# Side-chain changes in a minibinder against nitrogen regulatory protein P-II

The target was nitrogen regulatory protein P-II.

Target sequence: MEQIVCVVAVVERGKADKIVDKAKAAGAKGATIFYGRGTGESEIKKFLNIHIESSKEIILVLCERDNYRPILNAIVDAGRLKEPGTGIVFTLPIIDLIGLHHREEFDLPQE

Starting binder sequence: MSAEEKLRRLIGAIVAFAGQLADALDEAKSLKELREMLEEIIANFLSYLKKELGGEVGEIYIYDDDPEIQKIFNEVMKKKLEEYRKQ

A model of the two together, with the target as the first chain:
């Protein structure tokens, strides 16, 4: 069944732009970069009682289930995430959580 | 709640979760401490998703190249998803 997979990478500051370029070259239709400092929704931070350190950049890409693998691989390669201490990457299938997959493309907040 | 607001909240939760995972990897001084931190982080994330967004969370996979850390991610995630689905 067609589903949306959210691919998320956490990388060192200054690395995300290049990684996003490679993800787009691999087929990502769009990507959003979040910075730990001064970014995100304040109500979400309060609810989770967390603080995101300013030294990281968070890349979020919404992909189709059938096409996320090349995008994931491009992010891993561009971020050198196979090397120790460079960052993490994870994937989340969205359809079971919120039922948003019936929208063909989700617009991410961009500033 | 509108679909747009749901998406905004989901993205915020994912970003916060990603940051907490990265912080735990940087700050933990042992695999035991890492496991304890991850149990709390993942439980809080899943609780938020259920409370705010409803429905079931599919399989979540977190990749790390260190096999011991990967094993911890897999074990904690499995445990917390089972707990989450029983609520």
């Amino acid at each position: 069944m067609e589903q949306i997979v959210c691919v998320v990478a956490v990388v060192e500051r200054g690395k995300a732009d290049k990684i996003v370029d490679k993800a787009k070259a691999a087929g990502a239709k769009g990507a959003t970069i979040f910075y730990g400092r001064g970014t995100g929704e304040s109500e979400i931070k309060k609810f989770l009682n967390i603080h995101i350190e300013s030294s990281k950049e968070i890349i979020l890409v919404l992909c189709e289930r059938d096409n996320y693998r090349p995008i994931l691989n491009a992010i891993v390669d561009a971020g050198r995430l196979k090397e120790p201490g460079t960052g993490i990457v994870f994937t989340l299938p969205i359809i079971d959580l919120i039922g948003l997959h019936h929208r063909e493309e989700f617009d991410l907040p961009q500033e | 709640m509108s679909a747009e607001e749901k998406l905004r909240r989901l993205i915020g939760a994912i970003v916060a979760f990603a940051g907490q995972l990265a912080d735990a990897l940087d700050e933990a001084k042992s695999l035991k401490e890492l496991r304890e931190m991850l149990e709390e982080i993942i439980a809080n994330f899943l609780s938020y998703l259920k409370k705010e967004l409803g429905g079931e969370v599919g399989e979540i996979y977190i990749y790390d190249d260190d096999p011991e850390i990967q094993k911890i991610f897999n074990e904690v995630m499995k445990k917390k998803l089972e707990e989450y689905r029983k609520q």

All structures and effects on binding were predicted by computer, and none was measured.

## The binder's first helix and its neighbours

Round 1 tested Gly12Ala in the starting design, which served as the first parent, meaning the best design so far. Gly12, in the binder's first helix, only grazed target Ile44. The mutant was predicted to bind about as avidly as the parent and was not kept. Ala12 found no lasting partner, and the binder lost both Arg9's salt bridge to target Glu43 and Glu5's unfavourable approach to it. Alanine generally suits a helix better than glycine, but no benefit showed here.

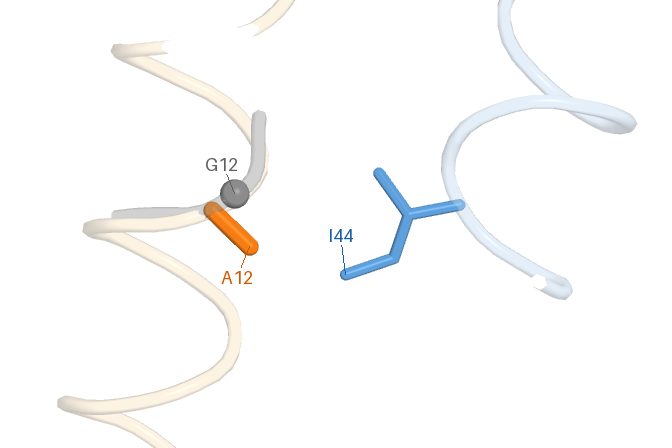
Gly12Ala beside target Ile44, with the old residue in gray, the new side chain in orange and the target in blue. In every panel, a dashed line is a polar contact in that particular model; only those that persist from model to model count as bonds in the text.

Round 2 tried Ala16Tyr one helical turn along, where the alanine brushed target Ile44, Leu48, Ile50 and Ile52. The binder carrying it roughly matched the parent in modelled binding, so Ala16 stayed. The tyrosine did settle against target Leu48, Ile50 and Ile52, which suggested that extra contact with this patch was worth little.

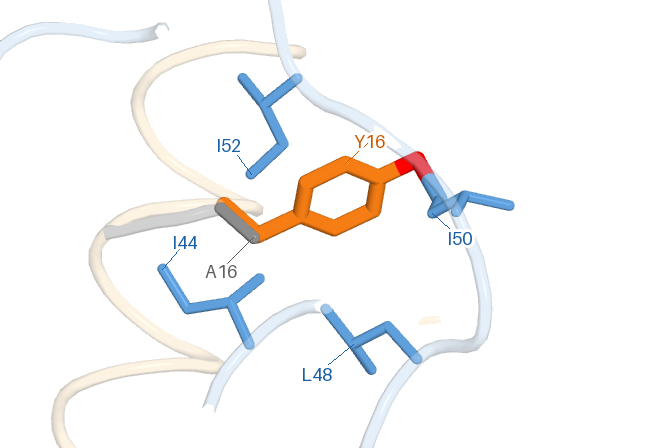
Ala16Tyr with target Ile44, Leu48, Ile50 and Ile52.

In round 3, Arg8Ala shortened a first-helix side chain that had only marginal contact with target Glu43. It rendered the binder neither clearly more nor less potent in the prediction and was set aside. Ala8 skimmed target Ile44, while binder Arg9 traded its salt bridge for packing against target Phe47. The long, charged side chain at position 8 appeared dispensable.

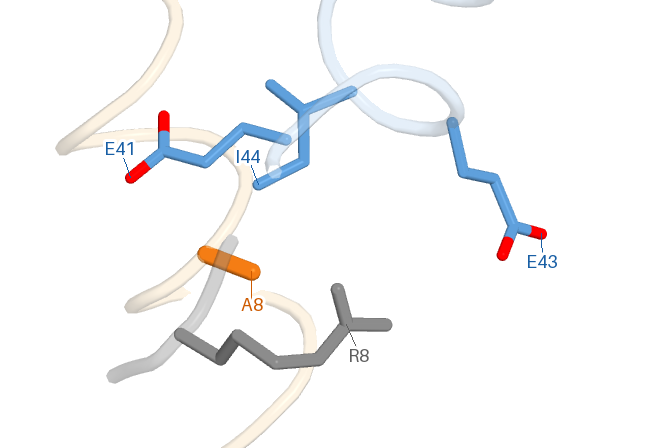
Arg8Ala near target Glu41, Glu43 and Ile44.

Round 4 introduced Ile14Asp. From the first helix, Ile14 nestled among Val8, Leu60, Phe90 and Leu92 on the target's strands. The computed affinity trailed that of the parent, and the mutation was dropped. The variant could not be placed reliably on the target, so its contacts were unknown. A likely cause was the cost of stripping water from a carboxylate and burying it among nonpolar side chains.

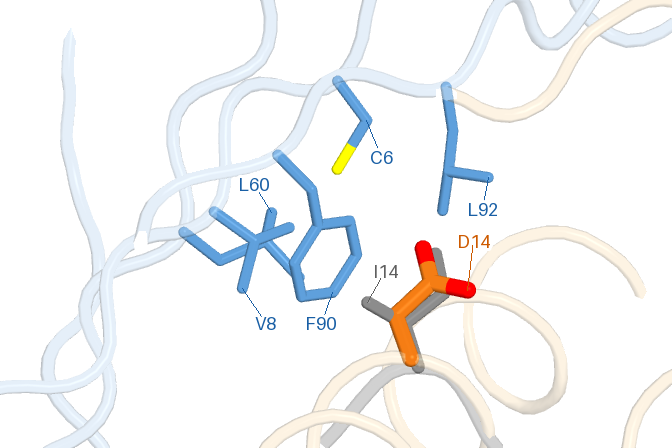
Ile14Asp laid onto the parent's pose, among target Cys6, Val8, Leu60, Phe90 and Leu92.

Round 5, Ile14Met+Gly54Val, changed the same helix residue along with a loop glycine that lightly touched target Ile98. Under this pair, predicted affinity went down, and neither mutation was retained. Again no dependable binding arrangement emerged. Flexible methionine may have fitted less well than branched isoleucine, or valine may have strained the loop, but the two effects could not be separated.

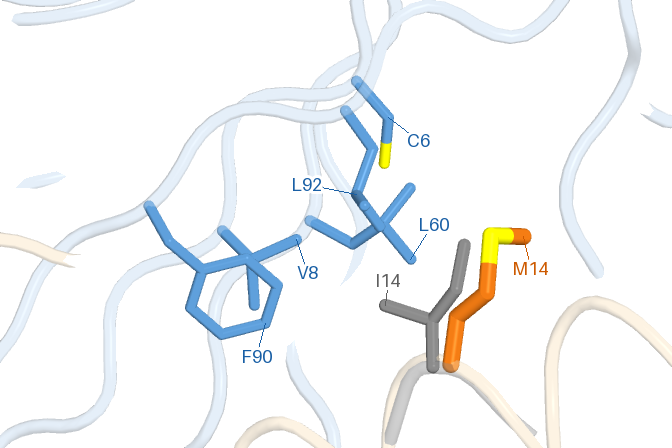
Ile14Met superimposed on the parent's pose, with target Cys6, Val8, Leu60, Phe90 and Leu92.

Round 6 tested Gln20Met+Val57His. Gln20 in the first helix lay against target Ile50, whereas Val57, in the loop after the second helix, had no consistent target contact. The mutant was expected to bind less avidly than the parent and was discarded. Its position on the target was uncertain, so contacts could not explain the decline or assign it to either mutation.

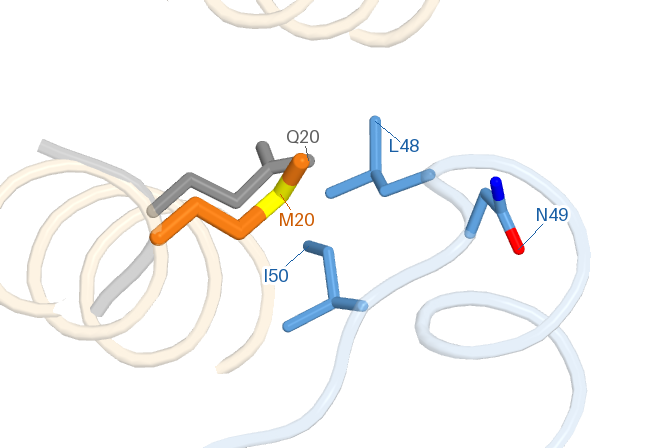
Gln20Met near target Leu48, Asn49 and Ile50.

## Around the target's strand from Phe90 to Ile94

Round 7 made Gly55Ile in the same binder loop, where the glycine just reached target Asp96 and Leu97. This binder far outperformed the parent in predicted binding and became the new parent. Ile55 packed against target Ile94 and Leu97, and its neighbours engaged too. Binder Glu56 and Gly58 formed backbone hydrogen bonds with target Ile95 and Pro93, respectively, and binder Val57 met target Leu92. The charge interactions with target Glu43 disappeared, as did binder Ile11's contact with target Leu108.

Glycine leaves a backbone very flexible and offers no side chain to bury. Isoleucine probably supplied a hydrophobic anchor while also restricting the loop. This would have let the loop extend the backbone pairing that binder Tyr61 and Tyr63 already made with the target's strand.

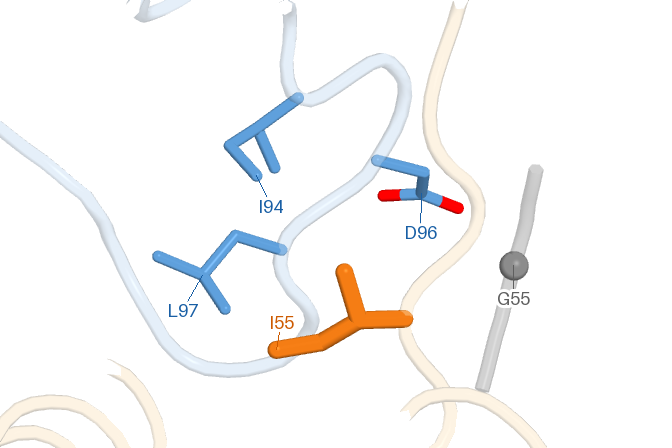
Gly55Ile with target Ile94, Asp96 and Leu97, the old binder laid onto the new pose.

Round 8 applied Glu56Lys+Gly58Val to this new parent. Glu56 both hydrogen-bonded to and rested on target Ile95, and Gly58 bonded to the backbone of target Pro93. The pair left the binder far less potent in the prediction and was rejected. Lys56 had no stable contact, Val58 leaned on target Ile95, and both backbone bonds were gone. Side chains influence which shapes a backbone can adopt, so either mutation might have disturbed the pairing.

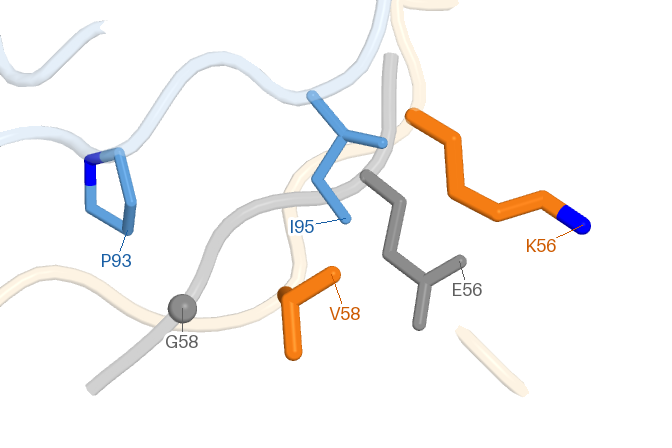
Glu56Lys+Gly58Val beside target Pro93 and Ile95.

Round 9 changed the loop's partner for target Ile95 on its own, with Glu56Trp. The modelled affinity fell far short of the parent's, so glutamate stayed. Trp56 kept the backbone bond but no longer packed against Ile95. Farther off, binder Ile14 lost target Leu92 and binder Leu25 lost target Ile88. The bulky ring may have disturbed the seating of the first helix, and preserving the hydrogen bond was evidently not enough.

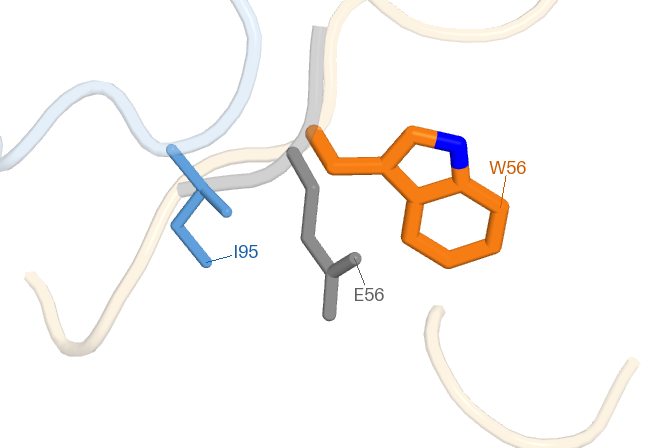
Glu56Trp next to target Ile95.

Round 10 tested Asp26Glu+Gly58Pro. Asp26 in the first helix scarcely reached target Lys56, while Gly58 made its backbone bond to target Pro93. With these mutations, computed affinity went down, and the parent stood. The longer Glu26 formed a salt bridge with Lys56 and Pro58 pressed on Pro93, but the binder shifted and the backbone bonds at positions 56 and 58 vanished. Proline lacks an amide hydrogen and constrains the backbone, making it the likelier cause, although neither mutation was tested alone.

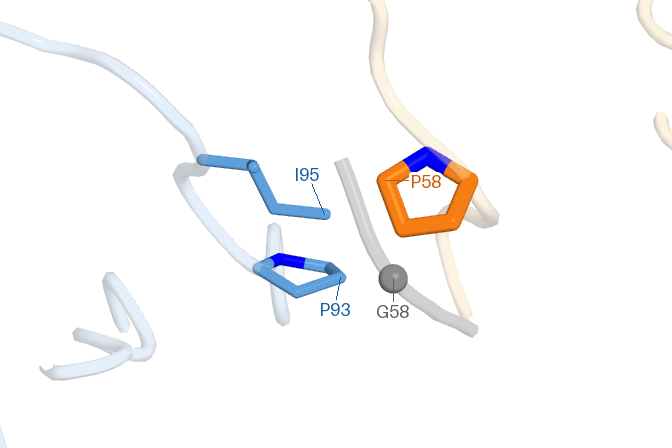
Gly58Pro with target Pro93 and Ile95.

Round 11 put aromatic rings into the loop with Ile55Tyr+Gly58Phe. Ile55 had lain against target Ile94 and Leu97, and Gly58 had paired with target Pro93. The mutant was predicted to bind far less avidly than the parent and went no further. Tyr55 held only Leu97, Phe58 found no steady partner, and binder Glu56 lost its backbone bond. One or both rings were probably too large for the loop to lie close to the strand, and new contacts elsewhere with target Phe34, Phe47 and Ile50 did not compensate.

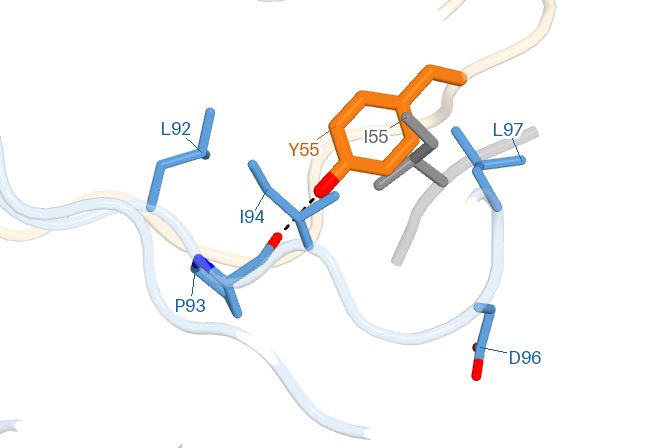
Ile55Tyr among target Leu92, Pro93, Ile94, Asp96 and Leu97.

Round 12 returned to the first helix with Phe17Asn, replacing a ring that sat against target Phe90. The resulting binder greatly underperformed the parent in modelled binding and was not kept. No trustworthy pose was obtained. Small, polar asparagine presumably could not replace the broad nonpolar contact between the rings.

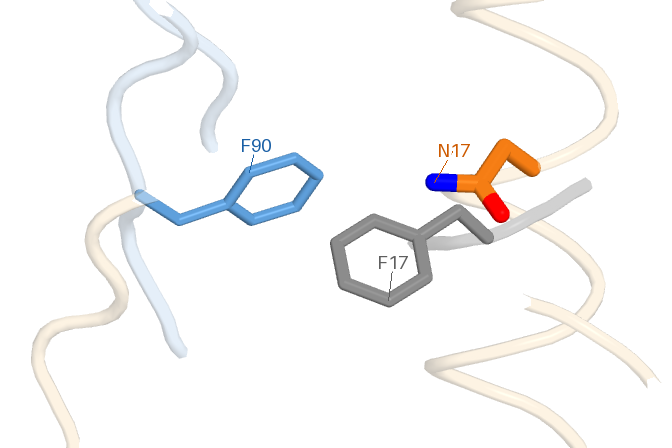
Phe17Asn beside target Phe90.

Round 13 tried Leu10Tyr+Val57Leu. Leu10 in the first helix touched target Ile94, and Val57 in the loop touched target Leu92. Together the mutations made the binder far less potent by prediction, and both were dropped. Tyr10 stayed on Ile94 and hydrogen-bonded to the backbone of target Pro93, but Leu57 only brushed Leu92 and Pro93. The binder moved, its Ile14 lost target Cys6 and Leu60, and its Glu56 lost the backbone bond. Extra bulk at either position may have crowded the junction of helix, loop and target.

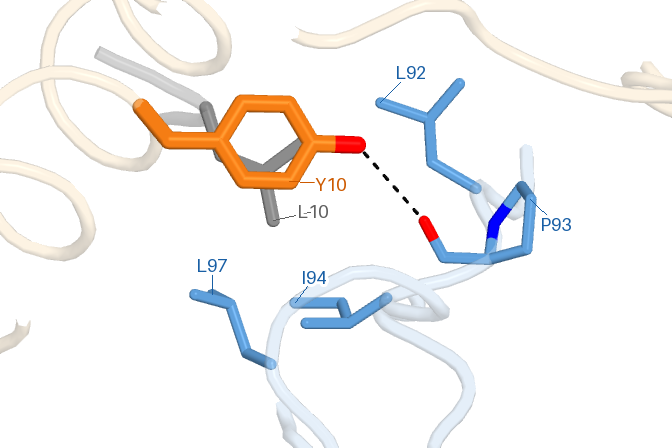
Leu10Tyr with target Leu92, Pro93, Ile94 and Leu97.

Round 14 tested Val57Met alone, again replacing the valine that rested on target Leu92. Its expected affinity lagged far behind the parent's, so valine remained. Met57 reached both Leu92 and Ile94 of the target, so the contacts did not explain the loss. Valine branches next to the backbone and favours an extended chain, which may have mattered here. Methionine lacks that branching, as did the histidine and leucine tried earlier in pairs.

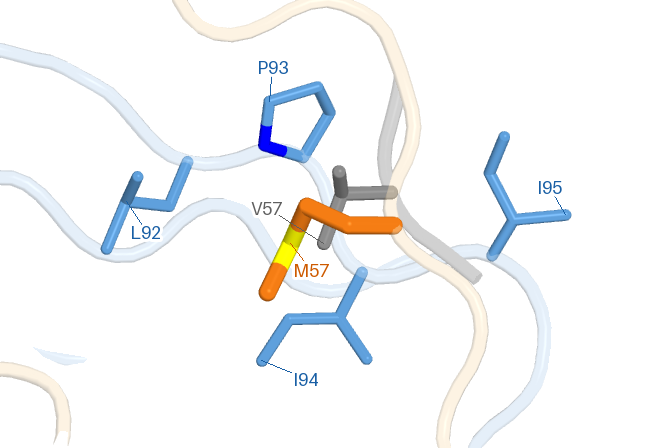
Val57Met alongside target Leu92, Pro93, Ile94 and Ile95.

Round 15 made Ala3Ile near the start of the first helix, where alanine contacted target Gly99. Under this mutation, predicted affinity held about steady, and the parent was unchanged. Ile3 touched the same glycine. Elsewhere binder Gln20 gained target Ile50, but some other packing was lost, and binder Asp23 and Glu56 approached acidic target residues. These small changes may have offset one another.

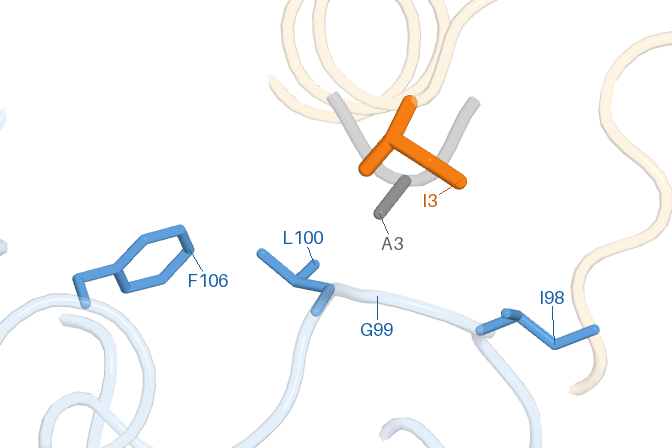
Ala3Ile near target Ile98, Gly99, Leu100 and Phe106.

## The end of the binder's strand and the target's Lys82 loop

Round 16 introduced Asp64Glu just past the binder's strand, where aspartate made glancing contact with target Ile88. The mutant was predicted to bind more avidly than the parent and replaced it. Glu64 had no persistent target contact, and binder Leu7 lost target Phe106, so the contacts offered no explanation. A change in the loop's preferred shape was one possibility.

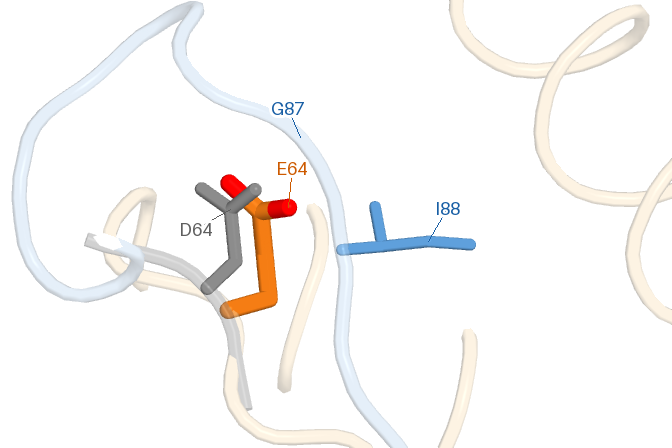
Asp64Glu beside target Gly87 and Ile88.

Round 17 tested Asp65Ala at the next loop position, which lay against target Pro84. This binder was about level with the parent in computed binding and was not adopted. Ala65 contacted target Lys82, Glu83 and Pro84, and binder Leu21 and Glu64 reached target Ile88. Binder Tyr63 exchanged target Leu72 for Lys82. The smaller, uncharged residue seemed to allow a closer approach without a net benefit.

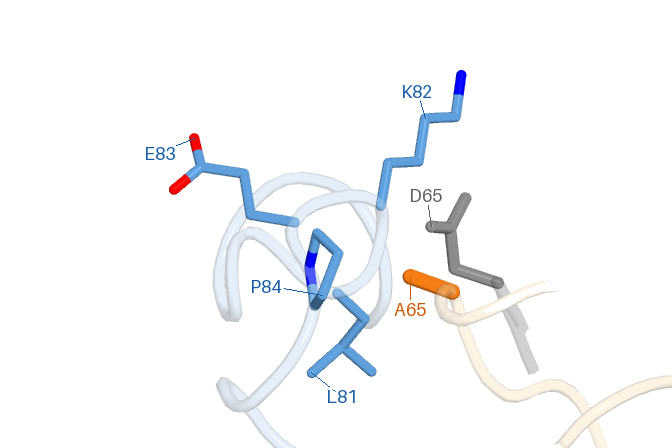
Asp65Ala with target Leu81, Lys82, Glu83 and Pro84.

Round 18 combined Glu64Tyr+Asp65Ala. In the parent, Glu64 had no regular partner and Asp65 touched target Pro84. The pair rendered the binder more potent in the prediction, and both mutations were carried forward. Tyr64 lay over target Gly87 and Ile88, Ala65 met target Lys82 and Glu83, and binder Tyr63 again moved to Lys82. Because Asp65Ala alone had changed little in the same parent, the tyrosine probably supplied the gain, perhaps by covering the surface left open at the target's glycine. Whether it needed the neighbouring alanine was not tested.

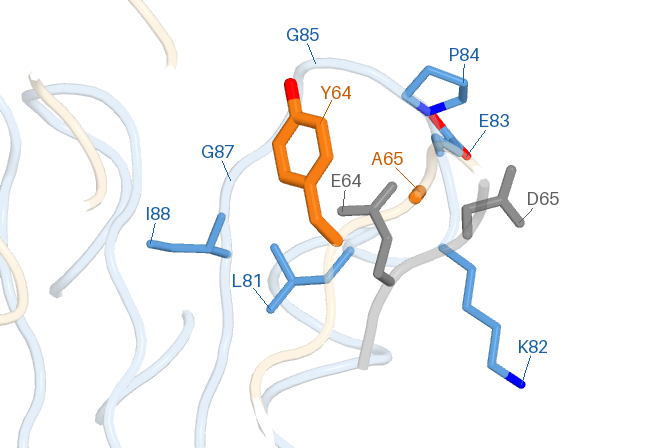
Glu64Tyr+Asp65Ala with target residues including Lys82, Glu83, Pro84, Gly87 and Ile88.

Round 19 made Tyr63Phe in the binder's strand. Tyr63 packed against target Lys82 and Val89 and shared a backbone hydrogen bond with Val89. The predicted affinity roughly equalled the parent's, so tyrosine was retained. Phe63 preserved all of these interactions, suggesting that the hydroxyl group added little.

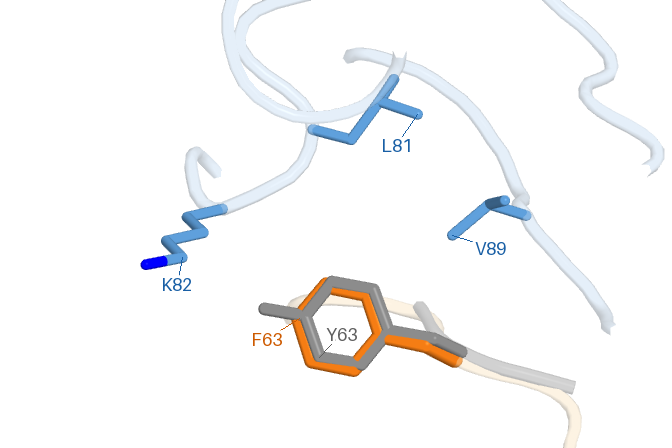
Tyr63Phe near target Leu81, Lys82 and Val89.

## The interface as a whole

The best design came from round 18. It differed from the start by Gly55Ile+Asp64Tyr+Asp65Ala and was predicted to bind far better, with a confidently modelled interface.

Final binder sequence: MSAEEKLRRLIGAIVAFAGQLADALDEAKSLKELREMLEEIIANFLSYLKKELGIEVGEIYIYYADPEIQKIFNEVMKKKLEEYRKQ

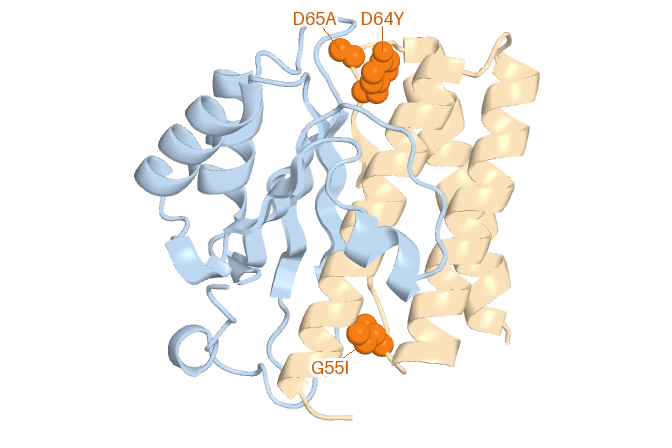
The final complex, with the target in pale blue, the binder in pale orange and the side chains that differ from the start as orange spheres.

The predictions favoured a binder that laid a hydrophobic helix face across the target's strands. Binder Ile14 sat among target Cys6, Val8, Leu60, Phe90 and Leu92, while binder Phe17, Ala18 and Leu21 gathered around Phe90. Binder Leu10, Ile11, Val15 and Leu25 extended this face. A negative charge at position 14 or a small polar residue at 17 was disfavoured, whereas the mutations at 3, 8, 12 and 16 made little difference.

They also favoured backbone pairing along target Val89 to Ile95, supplied by binder positions 56, 58, 61 and 63. The loop did best with branched, hydrophobic isoleucine at 55 and valine at 57, glutamate at 56 and glycine at 58. At the other end of the pairing, tyrosine and phenylalanine served about equally at 63, and tyrosine at 64 beside a small alanine at 65 was the preferred combination.

The changes to avoid, on these predictions, were those that crowded or reshaped binder positions 55 to 58. Tryptophan at 56 and methionine at 57 were each costly alone, and every pair that replaced Gly58 fared worse. An added salt bridge, hydrogen bond or packing contact did not rescue any variant that lost this loop's backbone pairing.